The target was the heme-based aerotactic transducer HemAT from Peribacillus.

Target sequence: MKSIWRSKQKIDSIDYMQYKEQVGINIREYPSVLNQVDMIQLTIGDLCIIRSLQEVVKEHLTQIVGDFYKNLEKEPSLMKIISDNSSVERLKKTLHRHMFEMFSGTIDDAYVKQRYIIA

Starting minibinder sequence: SERRILRRAEFELFRRLVRSAKEEGLEIIAETLKKLAILSAILARTDDSDEFREVYEEEEELFP

Backbone model:
């Protein structure tokens, strides 16, 4: 996974704190999940970094997901589970959406609810 | 199940992101991505608090 960070100079120049008013954790309907998330100790600084990287990651998500599935072809038991329960294309779309949303910097009830729907 | 496949896929993608950031010397980004990977694991399987301790310990195994 080379060059995802394209230019270290560009990455080093990002003002991560520009998003400090736009990020947060606001889980109210899932107290058990909130307790677990609190133990991670995601700071506002962390969330700002995450939000700032969303566009960088988005540029490479198709390649990252594609490379993952090429490697998965080496594990026939996993490929059979995919074939039996879903399709590769549906799984790629869901994975792309989840990865993009993980970098929104906002972790709220809607975010948690959407991920439980997958299970 | 589809949930297990998605969980493994997300873990592998975050492992790749963390490794790539470390290789480029972006240690702060790598540490933040590790926290995001743990969050992903929690959200993918947390209908049972008994697994929280195992998720926390698995974080070290994901990023050797």
């Amino acid at each position: 996974m080379k060059s995802i960070w394209r230019s270290k100079q560009k990455i080093d120049s990002i003002d991560y704190m520009q998003y400090k008013e736009q990020v947060g954790i606001n889980i109210r309907e899932y107290p058990s999940v909130l307790n677990q998330v609190d133990m991670i100790q995601l700071t506002i600084g962390d969330l700002c970094i995450i939000r700032s990287l969303q566009e960088v990651v988005k540029e490479h998500l198709t390649q990252i997901v594609g490379d993952f599935y090429k490697n998965l072809e080496k594990e026939p038991s996993l490929m059979k589970i995919i074939s039996d329960n879903s399709s590769v294309e549906r799984l790629k779309k869901t994975l792309h959406r989840h990865m993009f949303e993980m970098f929104s910097g906002t972790i709220d009830d809607a975010y948690v609810k959407q991920r439980y729907i997958i299970a | 199940s589809e949930r297990r496949i998605l969980r493994r896929a997300e873990f592998e993608l975050f492992r790749r992101l963390v490794r790539s950031a470390k290789e480029e010397g972006l240690e702060i980004i790598a540490e933040t991505l590790k926290k995001l990977a743990i969050l992903s694991a929690i959200l993918a399987r947390t209908d049972d608090s008994d697994e929280f301790r195992e998720v926390y310990e698995e974080e070290e195994e994901l990023f050797p």

All structures and binding outcomes described here were predicted rather than measured.

## Candidate 1: R8Q/E10W

The R8Q/E10W variant of the binder was predicted to keep its affinity. Binder R8 and E10 gave up salt bridges to target E75 and R115, respectively, and E10 also lost a hydrogen bond to target H98. The tryptophan lay against target H98, M99 and M102, which may have compensated. The starting design remained the running best.

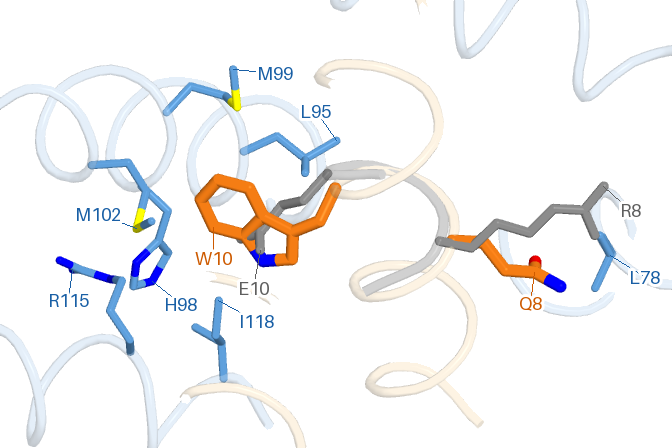
E10W and R8Q near target H98, M99, M102 and R115, with old side chains in gray, new ones in orange and target residues in blue. Only one of the repeated predictions is pictured each time, with dashes for its possible hydrogen bonds; the discussion ignores those that don't recur across predictions.

## Candidate 2: E24D/L39V

With E24D/L39V, the binder was expected to bind much as before. Binder D24 hydrogen-bonded to target S3 instead of contacting W5 and K8. The smaller V39 kept target I40 and gained L42 but lost V37, M102 and I107, suggesting that a shorter nonpolar side chain could serve here. Neither substitution was retained.

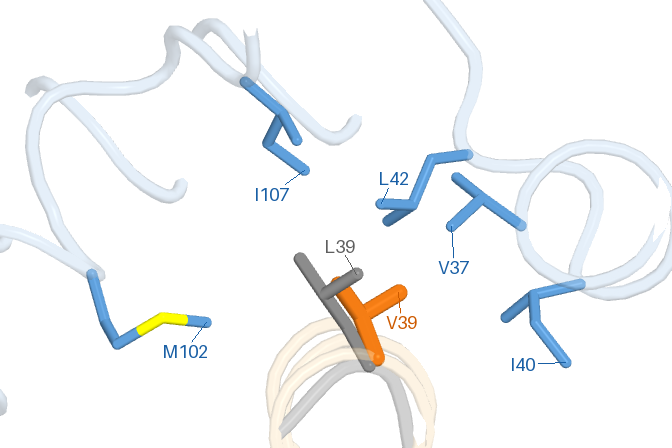
L39V with target V37, I40, L42, M102 and I107.

## Candidate 3: R8S/I42T

The predicted effect of R8S/I42T was that binding became neither stronger nor weaker. Binder position 8 again lost its salt bridge to target E75 without evident cost. T42 hydrogen-bonded to target Q36, whereas isoleucine had rested against Q36 and I40. The running best was unchanged.

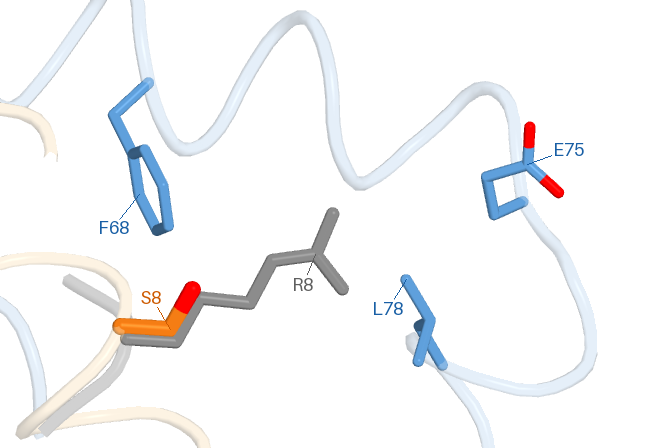
R8S with target F68, E75 and L78.

## Candidate 4: T32K/F52L

The computed outcome of T32K/F52L was no appreciable change in engagement of the target. Binder K32 replaced a hydrogen bond to target D46 with a salt bridge and lost contact with I50. In the binder's third helix, L52 did not maintain the phenylalanine's contacts with target Q36 and M39. The pair was set aside.

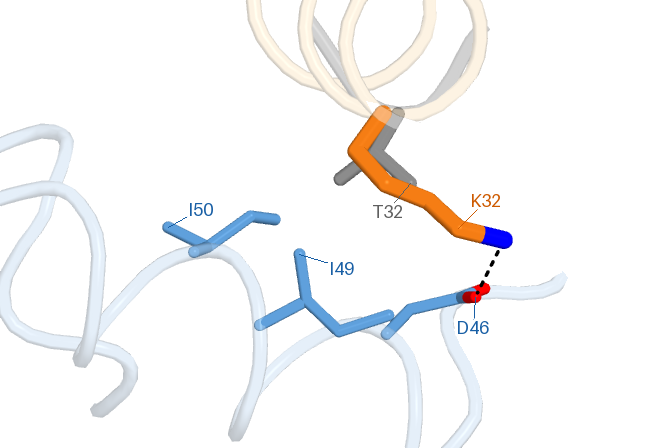
T32K with target D46, I49 and I50.

## Candidate 5: A21W/I29Y

After A21W/I29Y, the modelled binder held the target about as tightly as the running best did. Both positions lost contact with target W5. Binder W21 reached target I11, L53 and the I4 backbone, while Y29 kept target L53 and added I11, Y16 and I49. The larger rings brought no net benefit and were not kept.

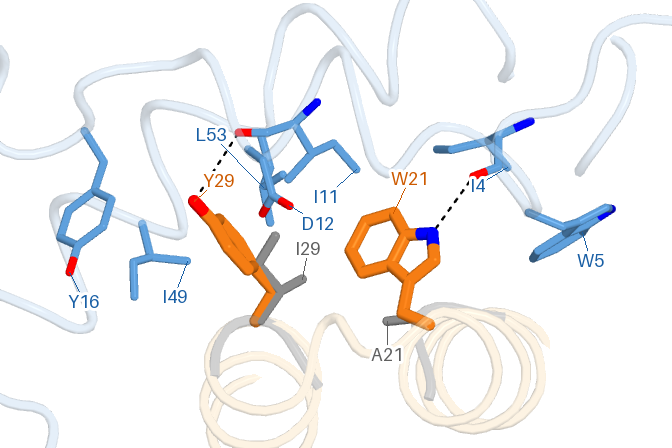
I29Y and A21W with target I4, W5, I11, Y16, I49 and L53.

## Candidate 6: I28G/S49T

On this prediction, I28G/S49T made little difference to binding. Binder I28 had only grazed target I49, and glycine made no lasting contact. Binder position 49 stayed at the fringe, near target S32, with either side chain. Both sites appeared peripheral, and neither substitution was adopted.

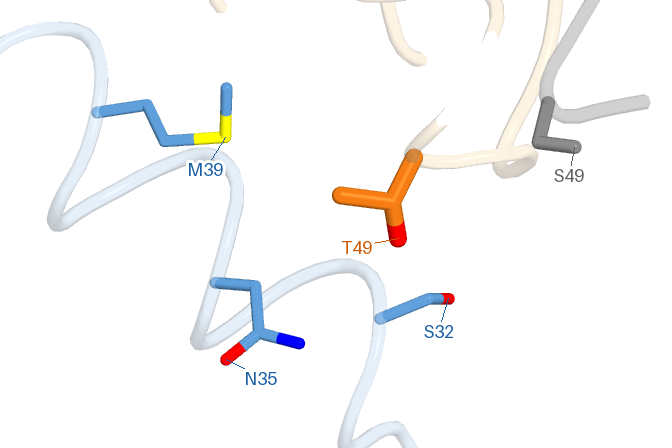
S49T with target S32, N35 and M39, the old binder superimposed on the new pose.

## Candidate 7: T46S/F52I

The T46S/F52I variant retained its predicted affinity. Binder loop position 46 lost a faint contact with target Y116, and position 52 again disengaged from target Q36 and M39. Together with candidate 4, this suggested that F52 contributed little. The starting design stayed in place.

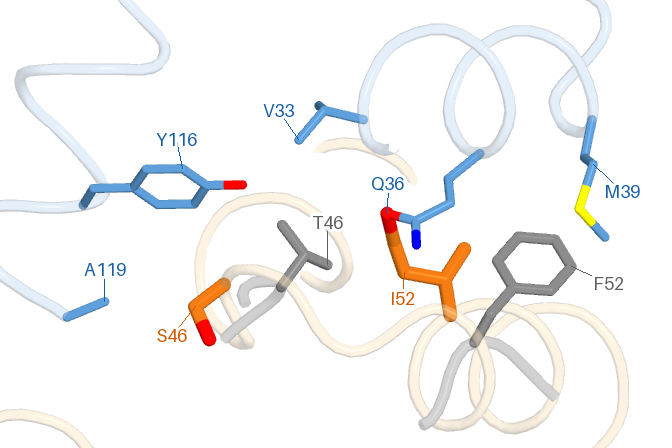
F52I and T46S with target Q36, M39 and Y116.

## Candidate 8: E24S/T32V

With E24S/T32V, the binder was predicted to bind about as avidly as before. Binder S24 only brushed target W5 and K8, which glutamate had engaged. V32, similar in shape to threonine, still lay against target D46, I49 and I50, so fit may have mattered more than the lost hydrogen bond to D46. Neither substitution was kept.

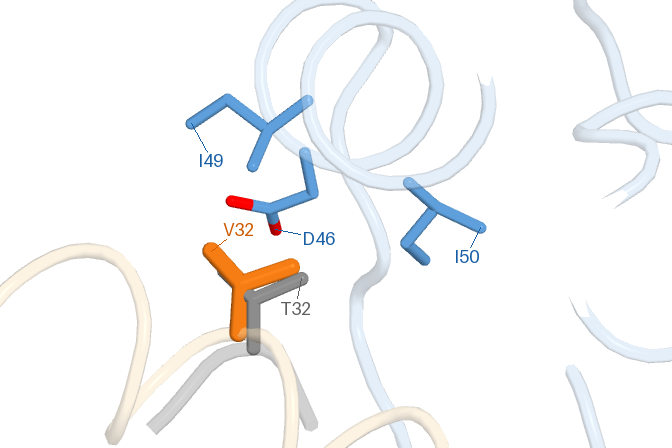
T32V with target D46, I49 and I50.

## Candidate 9: I5F/I42L

The expected effect of I5F/I42L was neither stronger nor weaker binding. Binder F5 lost target I81, kept I82 and reached F68, Y69, L72 and L91, whereas binder L42 loosened from target Q36 and I40. The two changes may have offset each other, and they were not carried forward.

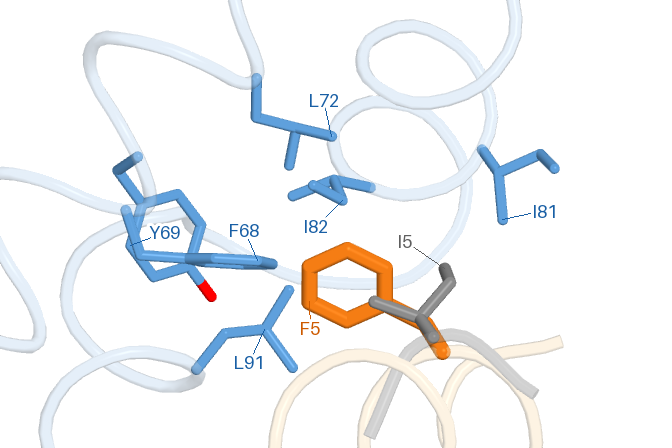
I5F with target F68, Y69, L72, I81, I82 and L91.

## Candidate 10: L6Q/S40A

The predicted outcome of L6Q/S40A was improved engagement of the target. Binder L6 had rested against target L91, T94 and I118, whereas Q6 hydrogen-bonded to target Y69 and the L91 backbone. Binder position 40 touched the target only lightly as either serine or alanine. An amide finding polar partners in largely nonpolar surroundings was a plausible explanation, although neither substitution was tested alone. This candidate became the running best.

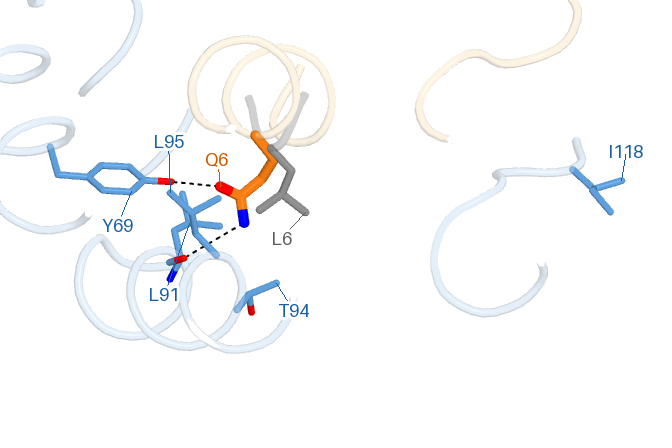
L6Q with target Y69, L91, T94, L95 and I118.

## Candidate 11: Q6M/L36M

After Q6M/L36M, the modelled binder held the target more loosely than the running best did. Binder M6 contacted target L91, T94 and L95 but could not reproduce the glutamine's hydrogen bonds. M36 kept target I50 and traded M102 and F103 for L42. The result fitted a preference for glutamine at position 6, though either change could have contributed. Both were discarded.

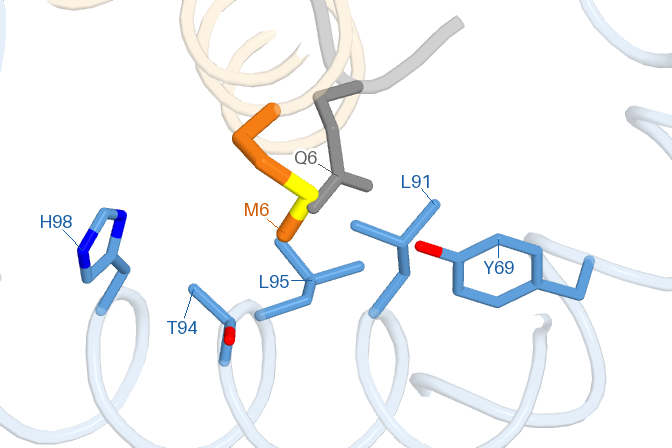
Q6M with target Y69, L91, T94 and L95.

## Candidate 12: L17V/L26S

On this prediction, L17V/L26S made binding much weaker. Binder V17 still met target I4 and W5 but fell short of F103. In the binder's loop, S26 lost the leucine's contacts with target W5 and I11. Reduced nonpolar coverage of this region probably explained the loss, and both leucines were retained.

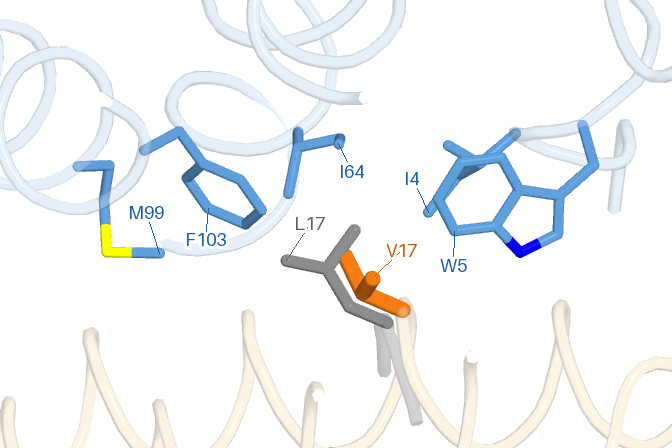
L17V with target I4, W5 and F103.

## Candidate 13: R16Q/L39K

The R16Q/L39K variant showed a large loss of predicted affinity. Binder Q16 touched target M1 but lost the arginine's salt bridge to D67 and its contact with I64. K39 kept target I107 and gained L42 while losing V37, I40, M102 and Y111. Since valine had been tolerated at position 39, placing a charge in this nonpolar site may have been costly, as may the broken salt bridge. The pair was dropped.

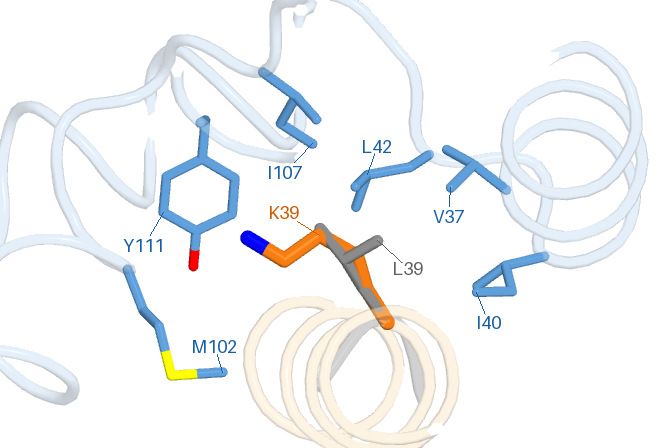
L39K with target V37, I40, L42, M102, I107 and Y111.

## Candidate 14: S20M/K35Y

With S20M/K35Y, the binder was expected to bind far less avidly. Binder M20 lay against target M1, I4 and W5 but lacked the serine's hydrogen bond to W5. Y35 retained only target I40, losing L42, the salt bridge to D46 and the hydrogen bond to the Q41 backbone. Added bulk apparently could not replace these polar interactions, and the running best stood.

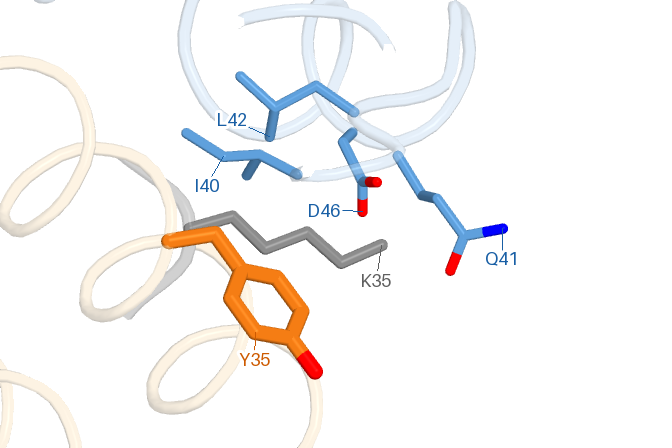
K35Y with target I40, Q41, L42 and D46.

## Candidate 15: I29F/K35V

The computed effect of I29F/K35V was that binding weakened. Binder F29 added contacts with target Y16 and I49, but V35 touched only target L42, and binder T32 lost its hydrogen bond to target D46. An aromatic residue at position 29 had been tolerated in candidate 5, making removal of the lysine the likelier cause. Neither substitution was adopted.

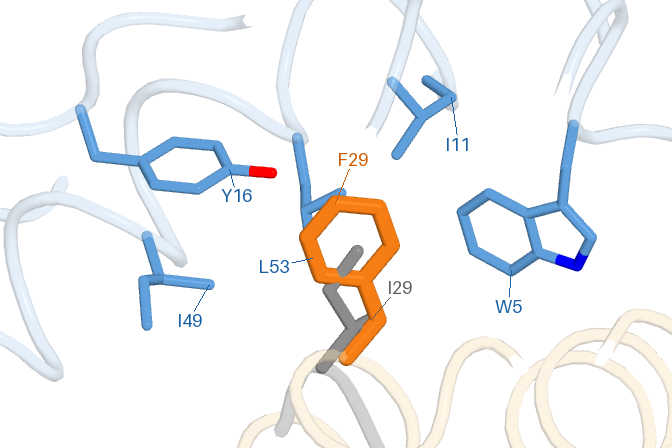
I29F with target W5, I11, Y16, I49 and L53.

## Candidate 16: L43M/E51L

The outcome of L43M/E51L was a predicted loss of engagement. Binder M43 kept target Y111, V112 and R115 and added V33, while position 51 had no stable contact before or after. These local contacts did not explain the decline, although elsewhere binder Q6 lost its hydrogen bond to the target L91 backbone. The candidate was set aside.

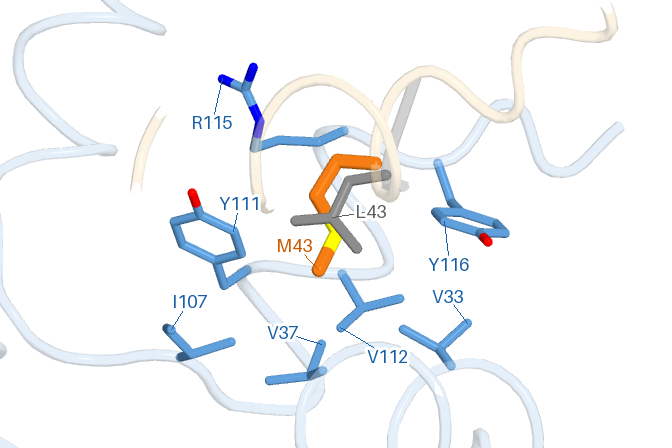
L43M with target V33, Y111, V112 and R115.

## Candidate 17: E10I/L13T

After E10I/L13T, the binder was predicted to hold the target more tightly than the running best did. In that design, binder E10 had only skimmed target L95, H98 and M99 and lacked its original salt bridge, whereas I10 settled against H98. T13 kept target I64 and M99 but lost F68 and L95. Removing a poorly paired charge may have helped, but the contacts showed no clear benefit from threonine. Both substitutions entered the new running best.

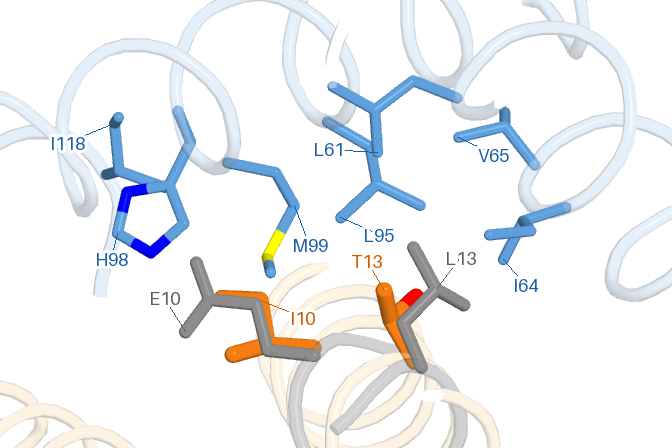
L13T and E10I with target I64, L95, H98 and M99.

## Candidate 18: A44T/P64Q

On this prediction, A44T/P64Q left binding essentially unchanged. Binder T44 made fuller contact with target A119 than alanine had, while the binder's terminal position 64 formed no stable contact in either form. Neither substitution was retained.

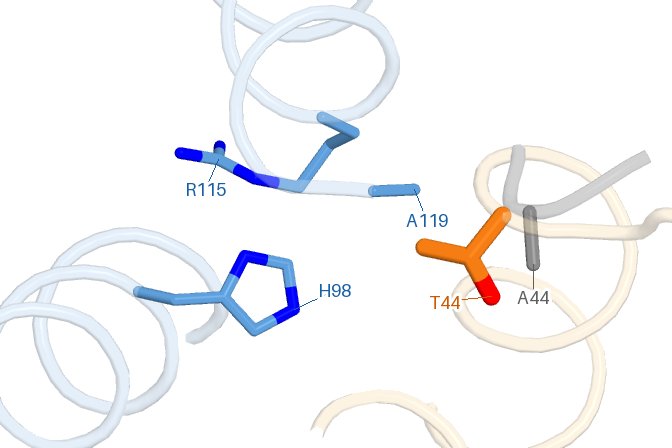
A44T with target H98, R115 and A119.

## The resulting design

The best design overall was candidate 17, which carried L6Q/E10I/L13T/S40A. It was predicted to bind better than the starting design, and its interface was modelled with confidence.

Final sequence: SERRIQRRAIFETFRRLVRSAKEEGLEIIAETLKKLAILAAILARTDDSDEFREVYEEEEELFP

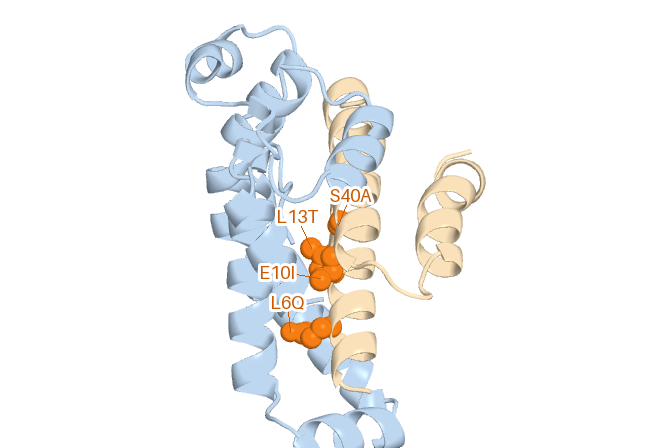
The whole final complex, with the target in pale blue, the binder in pale orange and side chains that differ from the start as orange spheres.

## What the predictions favored

The predictions favored a largely nonpolar face on the binder's first two helices, supported by specific polar contacts. Because substitutions came in pairs, preferences at single positions remained inferences.

On the first helix, they favored glutamine at position 6 for hydrogen bonds to target Y69 and the L91 backbone, and I10 together with T13 against target H98, I64 and M99. Leucines at binder positions 17 and 26 covered target W5, with L17 also reaching F103. On the second helix, aliphatic side chains suited position 36 (target I50, M102 and F103), position 39 (target I40, I107 and Y111) and position 43 (target Y111, V112 and R115). The other favored polar pairs were binder R16 with target D67, binder S20 with target W5, and binder K35 with target D46 and the Q41 backbone.

The predictions argued most strongly against shortening binder L17 and L26 together, placing a charge at position 39 while removing R16, and replacing S20 and K35 with bulky, less polar residues. Pairs that put methionine at positions 6 and 36, or at 43 alongside E51L, also fared worse. Larger aromatic residues at positions 5, 21 and 29 and changes at 8, 28, 46, 49, 52 and 64 brought no predicted gain.